Interviewer: What chemical problem does this site on Vibrio enterobactin synthase component D pose?

Designer: It mixes greasy side chains with clusters of acidic and basic ones, so a binder must cover nonpolar surface without stranding charges. All structures and binding outcomes here are computed, not measured.

Interviewer: The target is: MILPDYCYLSTMPLTHTDQWLSWLKQQGVILPSSLHRAVLKRQCEFLTGRLCARQALEAAGVSTIADIGIGDFREPLWPEGIVGAITHSNDRAAAVVIKSETMPDVKGVGIDIEQVMKEDTAANLRKQILLPQEMDYSRYFPSFAAYATLVFSAKESIYKAIFPRVRKILDFNCAAVTGADSQCIVFTLQEDISPALPAGMSFRVLYELSDQSVQTFVVF

The starting minibinder is: MDVDSLMELVKEKAKKADDDDDDDDDDEDDLEMIIRILLRFAMVTGKSSISEDELDDLLDYLDDFD

Folding the sequences together gives this model.
């Protein structure tokens, strides 16, 4: 999928090896002490995501960024004047940043990458991911697992985008699918979250779906 | 599905991912997704029988806003 021109996107391959971890540390990204005992997979995911974030910031002209902190809800702490999001799948990580100077009306951004879940997992999680009315749109997608993964990913991207405003954990079903086409899925808030996020507010989520993966992107 | 049922699904998927079965990569991806759903649901509802050790294990497994 093609992002708007005001986005600075960085994507990197991700492998879960000691060699990759060593290379990441040589790039100067810092593994926080809280992750020193994490499994290799977790350490590689975190550092690759942080390197993506640094590259996106550098492309946006934000120099000398060595450290993106971790907030109380485990969110990345972006520099002033930046909205951003980080994501990974099994084989890649990505980060996107947007400069508030360039886009003062954008309050947040979300990006998410997922592997298409197995059909049995999708069946088990149906009611956790989807409201009954969202089922009507599944017929337009290659499989139920692909649709369920796409909706999960889109709801994750929406949550990432609105989190700076809401600053609390939200139910997956606070937003529901109300439209879809080949490039976008439209979600509508099902309840008032805040004055800036009233019930009925819509989000246009860009997506790309392959046989094995989903990518989603949204601005708030 | 309630928190206890989600936790049992996590345990089931974690055991399959540890086996030397040829589909383990798909089970690991699904496991992370289930854990994110489990934690979201437990925190929103406040209904949880998750032990402190289990919670620490789940949080160590997850990445930041991933």
């Amino acid at each position: 999928m093609i992002l708007p021109d005001y986005c600075y996107l960085s994507t990197m391959p991700l492998t879960h090896t000691d060699q990759w971890l060593s290379w990441l540390k040589q790039q100067g990204v810092i593994l926080p002490s809280s992750l020193h005992r994490a499994v290799l997979k977790r350490q590689c995911e975190f550092l690759t995501g942080r390197l993506c974030a640094r590259q996106a910031l550098e492309a946006a002209g934000v120099s000398t960024i060595a450290d993106i902190g971790i907030g109380d809800f485990r969110e990345p702490l972006w520099p002033e004047g930046i909205v951003g999001a980080i994501t990974h799948s099994n084989d890649r990580a990505a980060a996107v940043v947007i400069k508030s100077e360039t886009m003062p009306d954008v309050k947040g951004v979300g990006i998410d990458i997922e592997q298409v879940m197995k059909e049995d997992t999708a069946a088990n999680l149906r009611k956790q991911i989807l409201l009954p009315q969202e089922m009507d749109y599944s017929r337009y997608f290659p499989s139920f697992a692909a649709y369920a993964t796409l909706v999960f990913s889109a709801k994750e991207s929406i949550y990432k985008a609105i989190f700076p405003r809401v600053r609390k954990i939200l139910d997956f079903n606070c937003a529901a699918v109300t439209g879809a086409d080949s490039q976008c899925i439209v979600f509508t808030l099902q309840e008032d979250i805040s004055p800036a996020l009233p019930a009925g507010m819509s989000f246009r989520v860009l997506y790309e779906l392959s046989d094995q993966s989903v990518q989603t992107f949204v601005v708030f | 599905m309630d928190v206890d049922s989600l936790m049992e699904l996590v345990k089931e998927k974690a055991k399959k991912a540890d086996d030397d079965d040829d589909d383990d990569d798909d089970d690991e991806d699904d496991l992370e997704m289930i854990i994110r759903i489990l934690l979201r649901f437990a925190m929103v509802t406040g209904k949880s029988s998750i032990s402190e050790d289990e919670l620490d294990d789940l949080l160590d497994y997850l990445d930041d806003f991933d």

Each candidate mutates the best binder so far, the parent. What about D26V, D27E and R40A, in the binder's second helix?

Designer: D26 and D27 meet the target's K118. R40 pairs with its E156, hydrogen-bonds to the L170 backbone and lies against Y159, I169 and F172. This candidate is predicted to bind far worse, and no reliable pose emerges. Losing the arginine is a plausible cause, but it isn't tested alone.

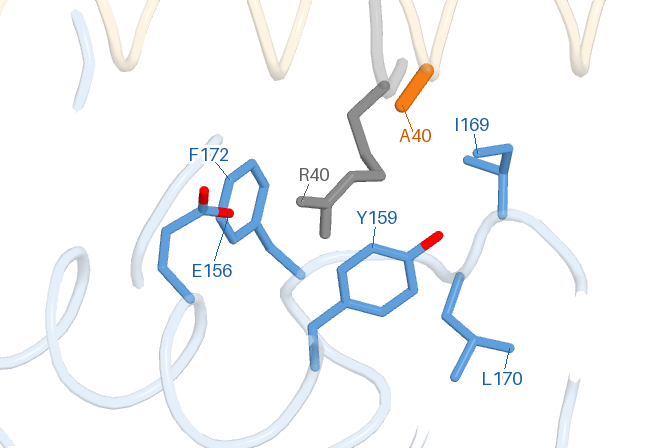
R40A, laid onto the parent's pose by target E156, Y159 and F172, with the old side chain gray, the new orange and the target blue. These views use one predicted model apiece and draw its polar contacts as dashes; some don't hold up in repeat predictions, and the text doesn't count them.

Interviewer: And D63N, in the binder's tail?

Designer: D63 pairs with target R42 and hydrogen-bonds to H88. Predicted binding is about unchanged. Asparagine hydrogen-bonds to R42 and touches F46, while binder D60 gains a salt bridge to R74, perhaps compensating.

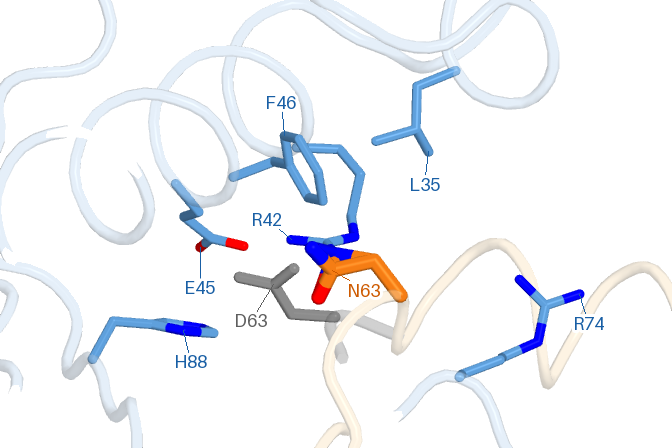
D63N near target R42, F46 and H88.

Interviewer: What does D26Q do?

Designer: D26 rests against target K118. The mutation is predicted to strengthen binding, and this becomes the parent. Glutamine keeps that contact and hydrogen-bonds to the target's V116 backbone, probably because it is longer and can donate a hydrogen. Binder K16 also gains a salt bridge to D120.

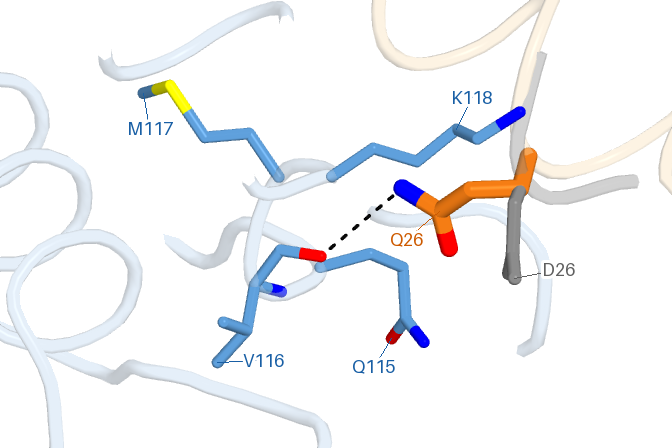
D26Q beside target V116 and K118.

Interviewer: How about D64L?

Designer: In this parent's tail, D64 pairs with target R42 and R74. The mutation is computed to be roughly neutral. Leucine touches I169 instead, and binder D60 and D63 engage R74, so neighboring acids may cover the loss.

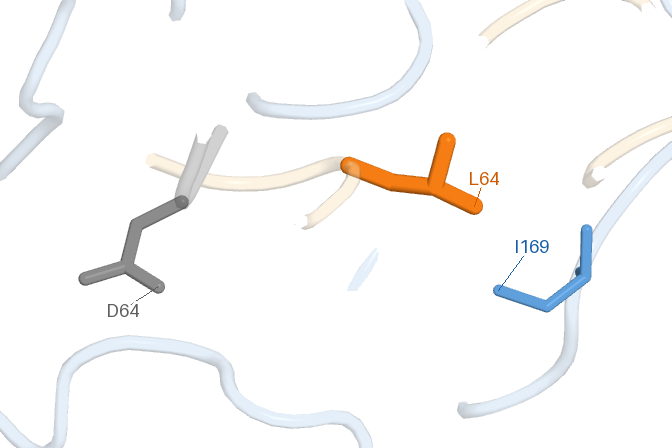
D64L by target I169, with the old binder laid onto the new pose.

Interviewer: What about reversing a charge with E32R?

Designer: E32, in helix two, pairs with target K41 but sits near the acidic E45. Predicted binding hardly moves. Arginine pairs with E45 and sits near K41, apparently trading one attraction and repulsion for another.

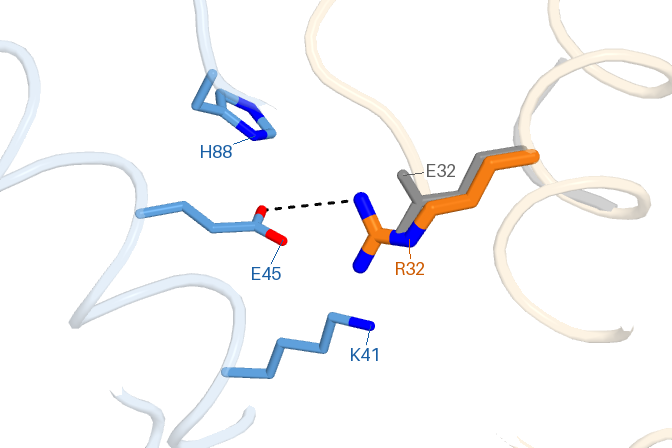
E32R near target K41, E45 and H88.

Interviewer: And D64S?

Designer: This again replaces the acid paired with target R42 and R74. The candidate is predicted to bind about as well as the parent. Serine hydrogen-bonds to E45. With leucine also tolerated, those salt bridges look dispensable.

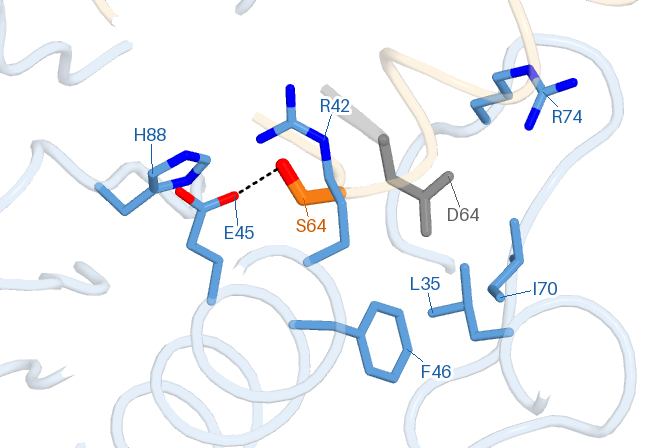
D64S among target R42, E45 and R74.

Interviewer: What happens with L62A?

Designer: L62, in the tail, only grazes target R42 and R74. The mutation is computed to be favorable and is carried forward. Alanine merely brushes R42. Elsewhere, binder E32 gains a hydrogen bond to H88 and L59 settles against R74, though K16 loses its salt bridge. Less bulk may let the binder reseat, but the local contacts don't explain the gain.

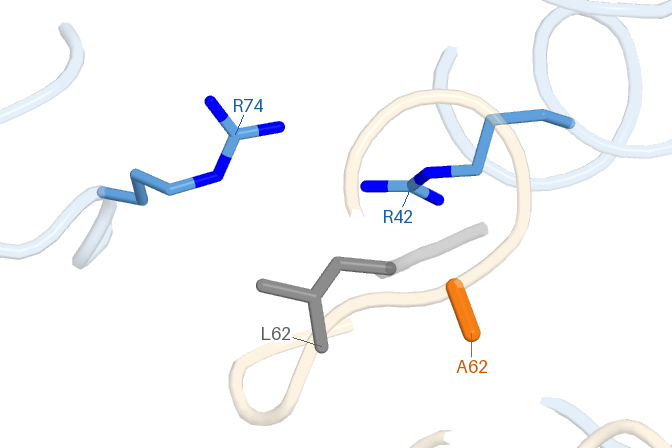
L62A beside target R42 and R74.

Interviewer: What about M33I, I34V and D60N together?

Designer: In helix two, M33 touches target E114, M117 and F152, and I34 touches T121 and L125. In helix three, D60 rests on A38. The trio is predicted to strengthen binding and enters the parent. I33 keeps M117 and F152, and V34 keeps L125. N60 adds a backbone-to-backbone hydrogen bond with V39, and the backbone of binder Y61 bonds to K41. Compact packing or the new bonds could be responsible.

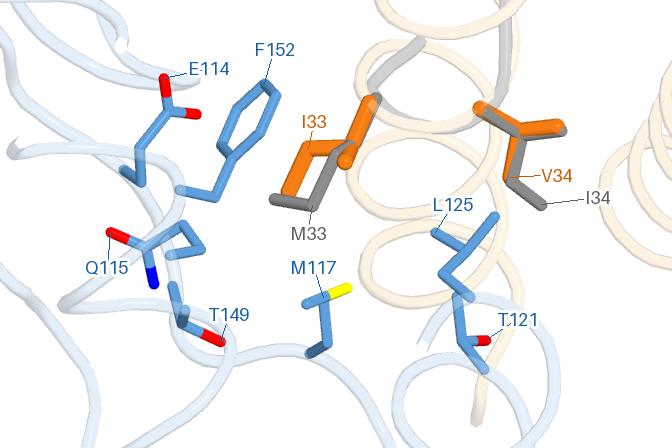
M33I and I34V by target M117, L125 and F152.

Interviewer: And D25K, D29A and I37V, all in helix two?

Designer: D25 has no lasting target contact, D29 touches the target's N90 and Q115, and I37 nestles among L125, Q128, I129, F152 and F172. This candidate is predicted to bind better and becomes the parent. K25 stays unengaged, A29 keeps Q115, and V37 retains all the isoleucine's partners. The contacts offer no clear reason. Reducing the binder's heavy negative charge might help, but no mutation can take individual credit.

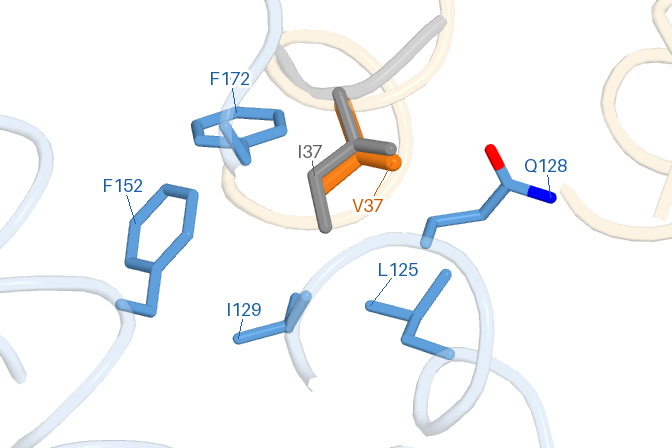
I37V among target L125, Q128, I129, F152 and F172.

Interviewer: What does N60V do?

Designer: N60 touches target A38 and shares that backbone bond with V39. The mutation is computed to be strongly unfavorable. Valine still touches A38, but the V39 bond disappears, as does the bond from binder Y61 to K41. Since these involve the binder's main chain, asparagine probably supports a local shape that valine does not.

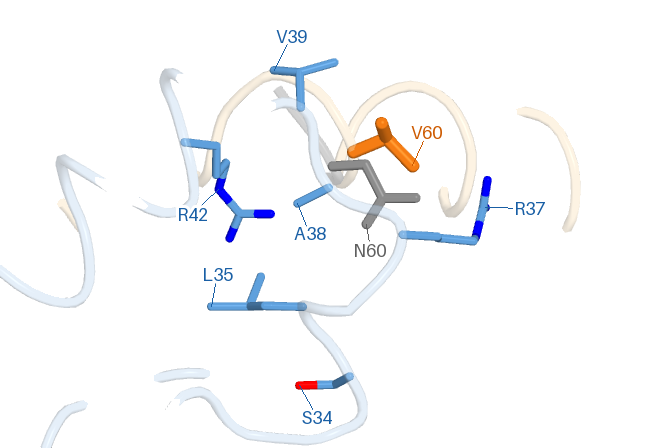
N60V beside target A38 and V39.

Interviewer: How about L6W, K13E and D66W?

Designer: In helix one, L6 skims target L125 and Q128, while K13 pairs with D120 and hydrogen-bonds to T121. The terminal D66 pairs with R42, touches I86 and makes backbone bonds with H88. Together they are predicted to weaken binding sharply. The pose changes, W6 and E13 lack stable contacts, and W66 lies around R74, Y159 and F163. Placing an acid near D120 or losing the tail's anchor could each contribute.

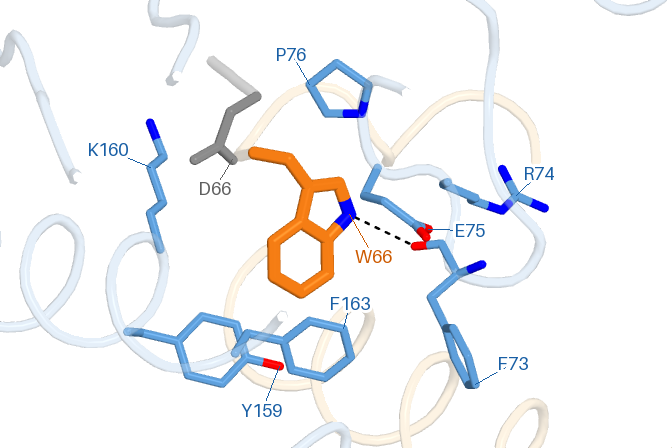
D66W by target R74, Y159 and F163, with the old binder laid onto the new pose.

Interviewer: And I33K, R40M and A62W?

Designer: I33 covers target M117 and F152, R40 holds E156, Y159, F172 and the L170 backbone, and A62 brushes R42 and E45. The candidate is predicted to bind much worse. In an altered pose, K33 approaches the like-charged R74, M40 scarcely reaches F152, and the W62 backbone bonds to R74. Lysine likely suits the greasy patch poorly, and methionine cannot form arginine's salt bridge, though their effects aren't separated.

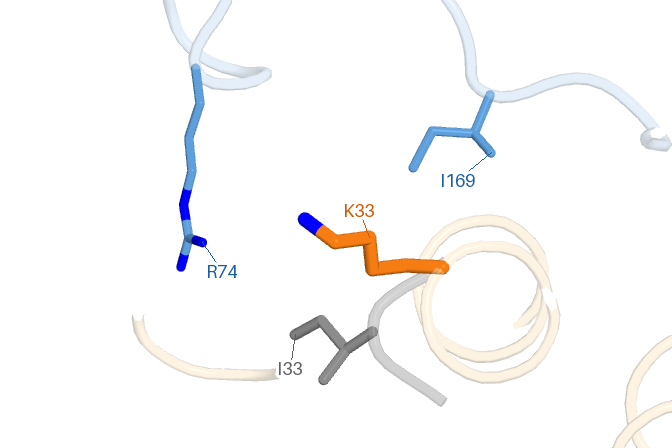
I33K near target R74 and I169, with the old binder laid onto the new pose.

Interviewer: What about M43L?

Designer: M43, in helix two, leans on target I169. Little change in binding is predicted, so methionine stays. Leucine makes the same contact, suggesting that either nonpolar side chain serves.

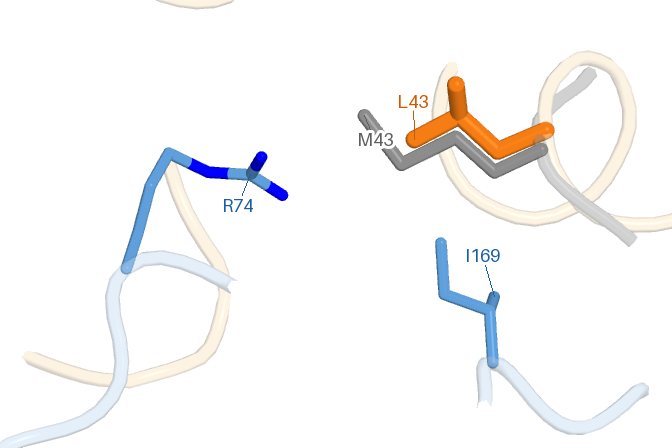
M43L near target I169 and R74.

Interviewer: What happens with N60F, D63W and F65T?

Designer: N60 contacts target A38 and V39, and D63 now pairs with R74. F65, in the tail, lies against R74, E75, P76, Y159, K160 and F163. The combination is computed to be highly unfavorable. The pose shifts: F60 keeps A38 without the V39 bond, W63 hardly reaches R74, and T65 retains only E75. Threonine is probably too small to replace the ring, but the other mutations may matter too.

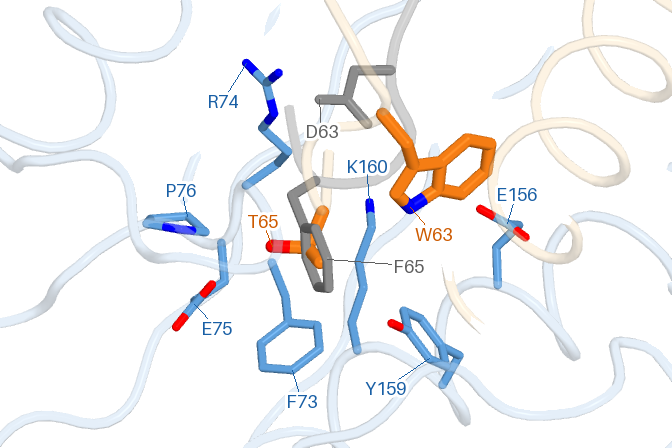
F65T and D63W near target R74, E75, P76 and Y159.

Interviewer: And L9A, E32Q and D66E?

Designer: L9, in helix one, touches target N124. E32 binds K41 and H88, and D66 holds R42, I86 and H88. These mutations are predicted to weaken binding greatly. The binder sits differently, with A9 disengaged, Q32 on I169 and E66 simply touching H88. Glutamate keeps the charge, so its extra length may matter, but that isn't isolated.

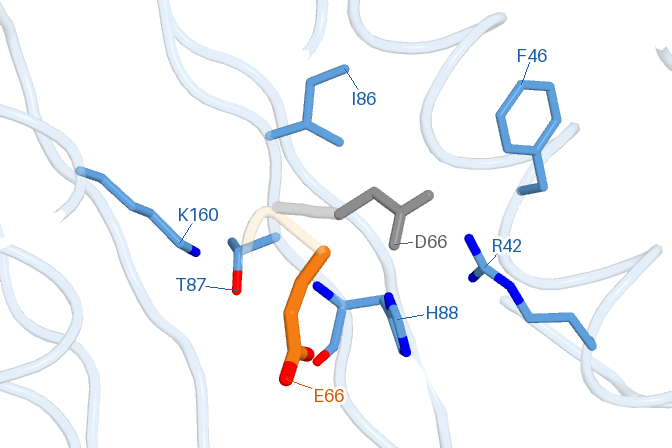
D66E near target R42, I86 and H88.

Interviewer: Which design comes out best overall?

Designer: The one carrying D25K, D26Q, D29A, M33I, I34V, I37V, D60N and L62A. It is predicted to bind far better than the start, with a confidently modelled interface.

Its sequence is: MDVDSLMELVKEKAKKADDDDDDDKQDEADLEIVIRVLLRFAMVTGKSSISEDELDDLLNYADDFD

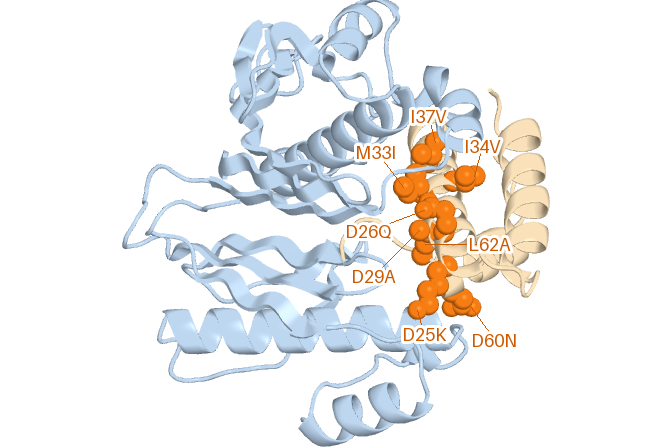
The final complex, with the target pale blue, the binder pale orange and side chains that differ from the start as orange spheres.

Interviewer: So what does this target want from a binder?

Designer: The predictions favor a helix with compact nonpolar residues at 33, 34 and 37 against the target's M117, L125 and F152. Alongside, binder R36 and R40 meet the target's acidic D112, E114 and E156, although R36 is never varied. Glutamine at 26 reaches the V116 backbone, asparagine at 60 appears to support backbone bonding to V39, and a small residue suits 62.

The best model also uses binder K13 against D120, an aromatic ring at 65 by Y159 and F163, and aspartate at 66 by R42 and H88. Positions 32, 43, 63 and 64 tolerate the single mutations tried, though 32, 63 and 64 were varied singly only in earlier parents.

The predictions argue against valine at 60. Less certainly, since the evidence comes from combined mutations, they argue against a charge at 33 or replacing K13, R40, F65 or D66.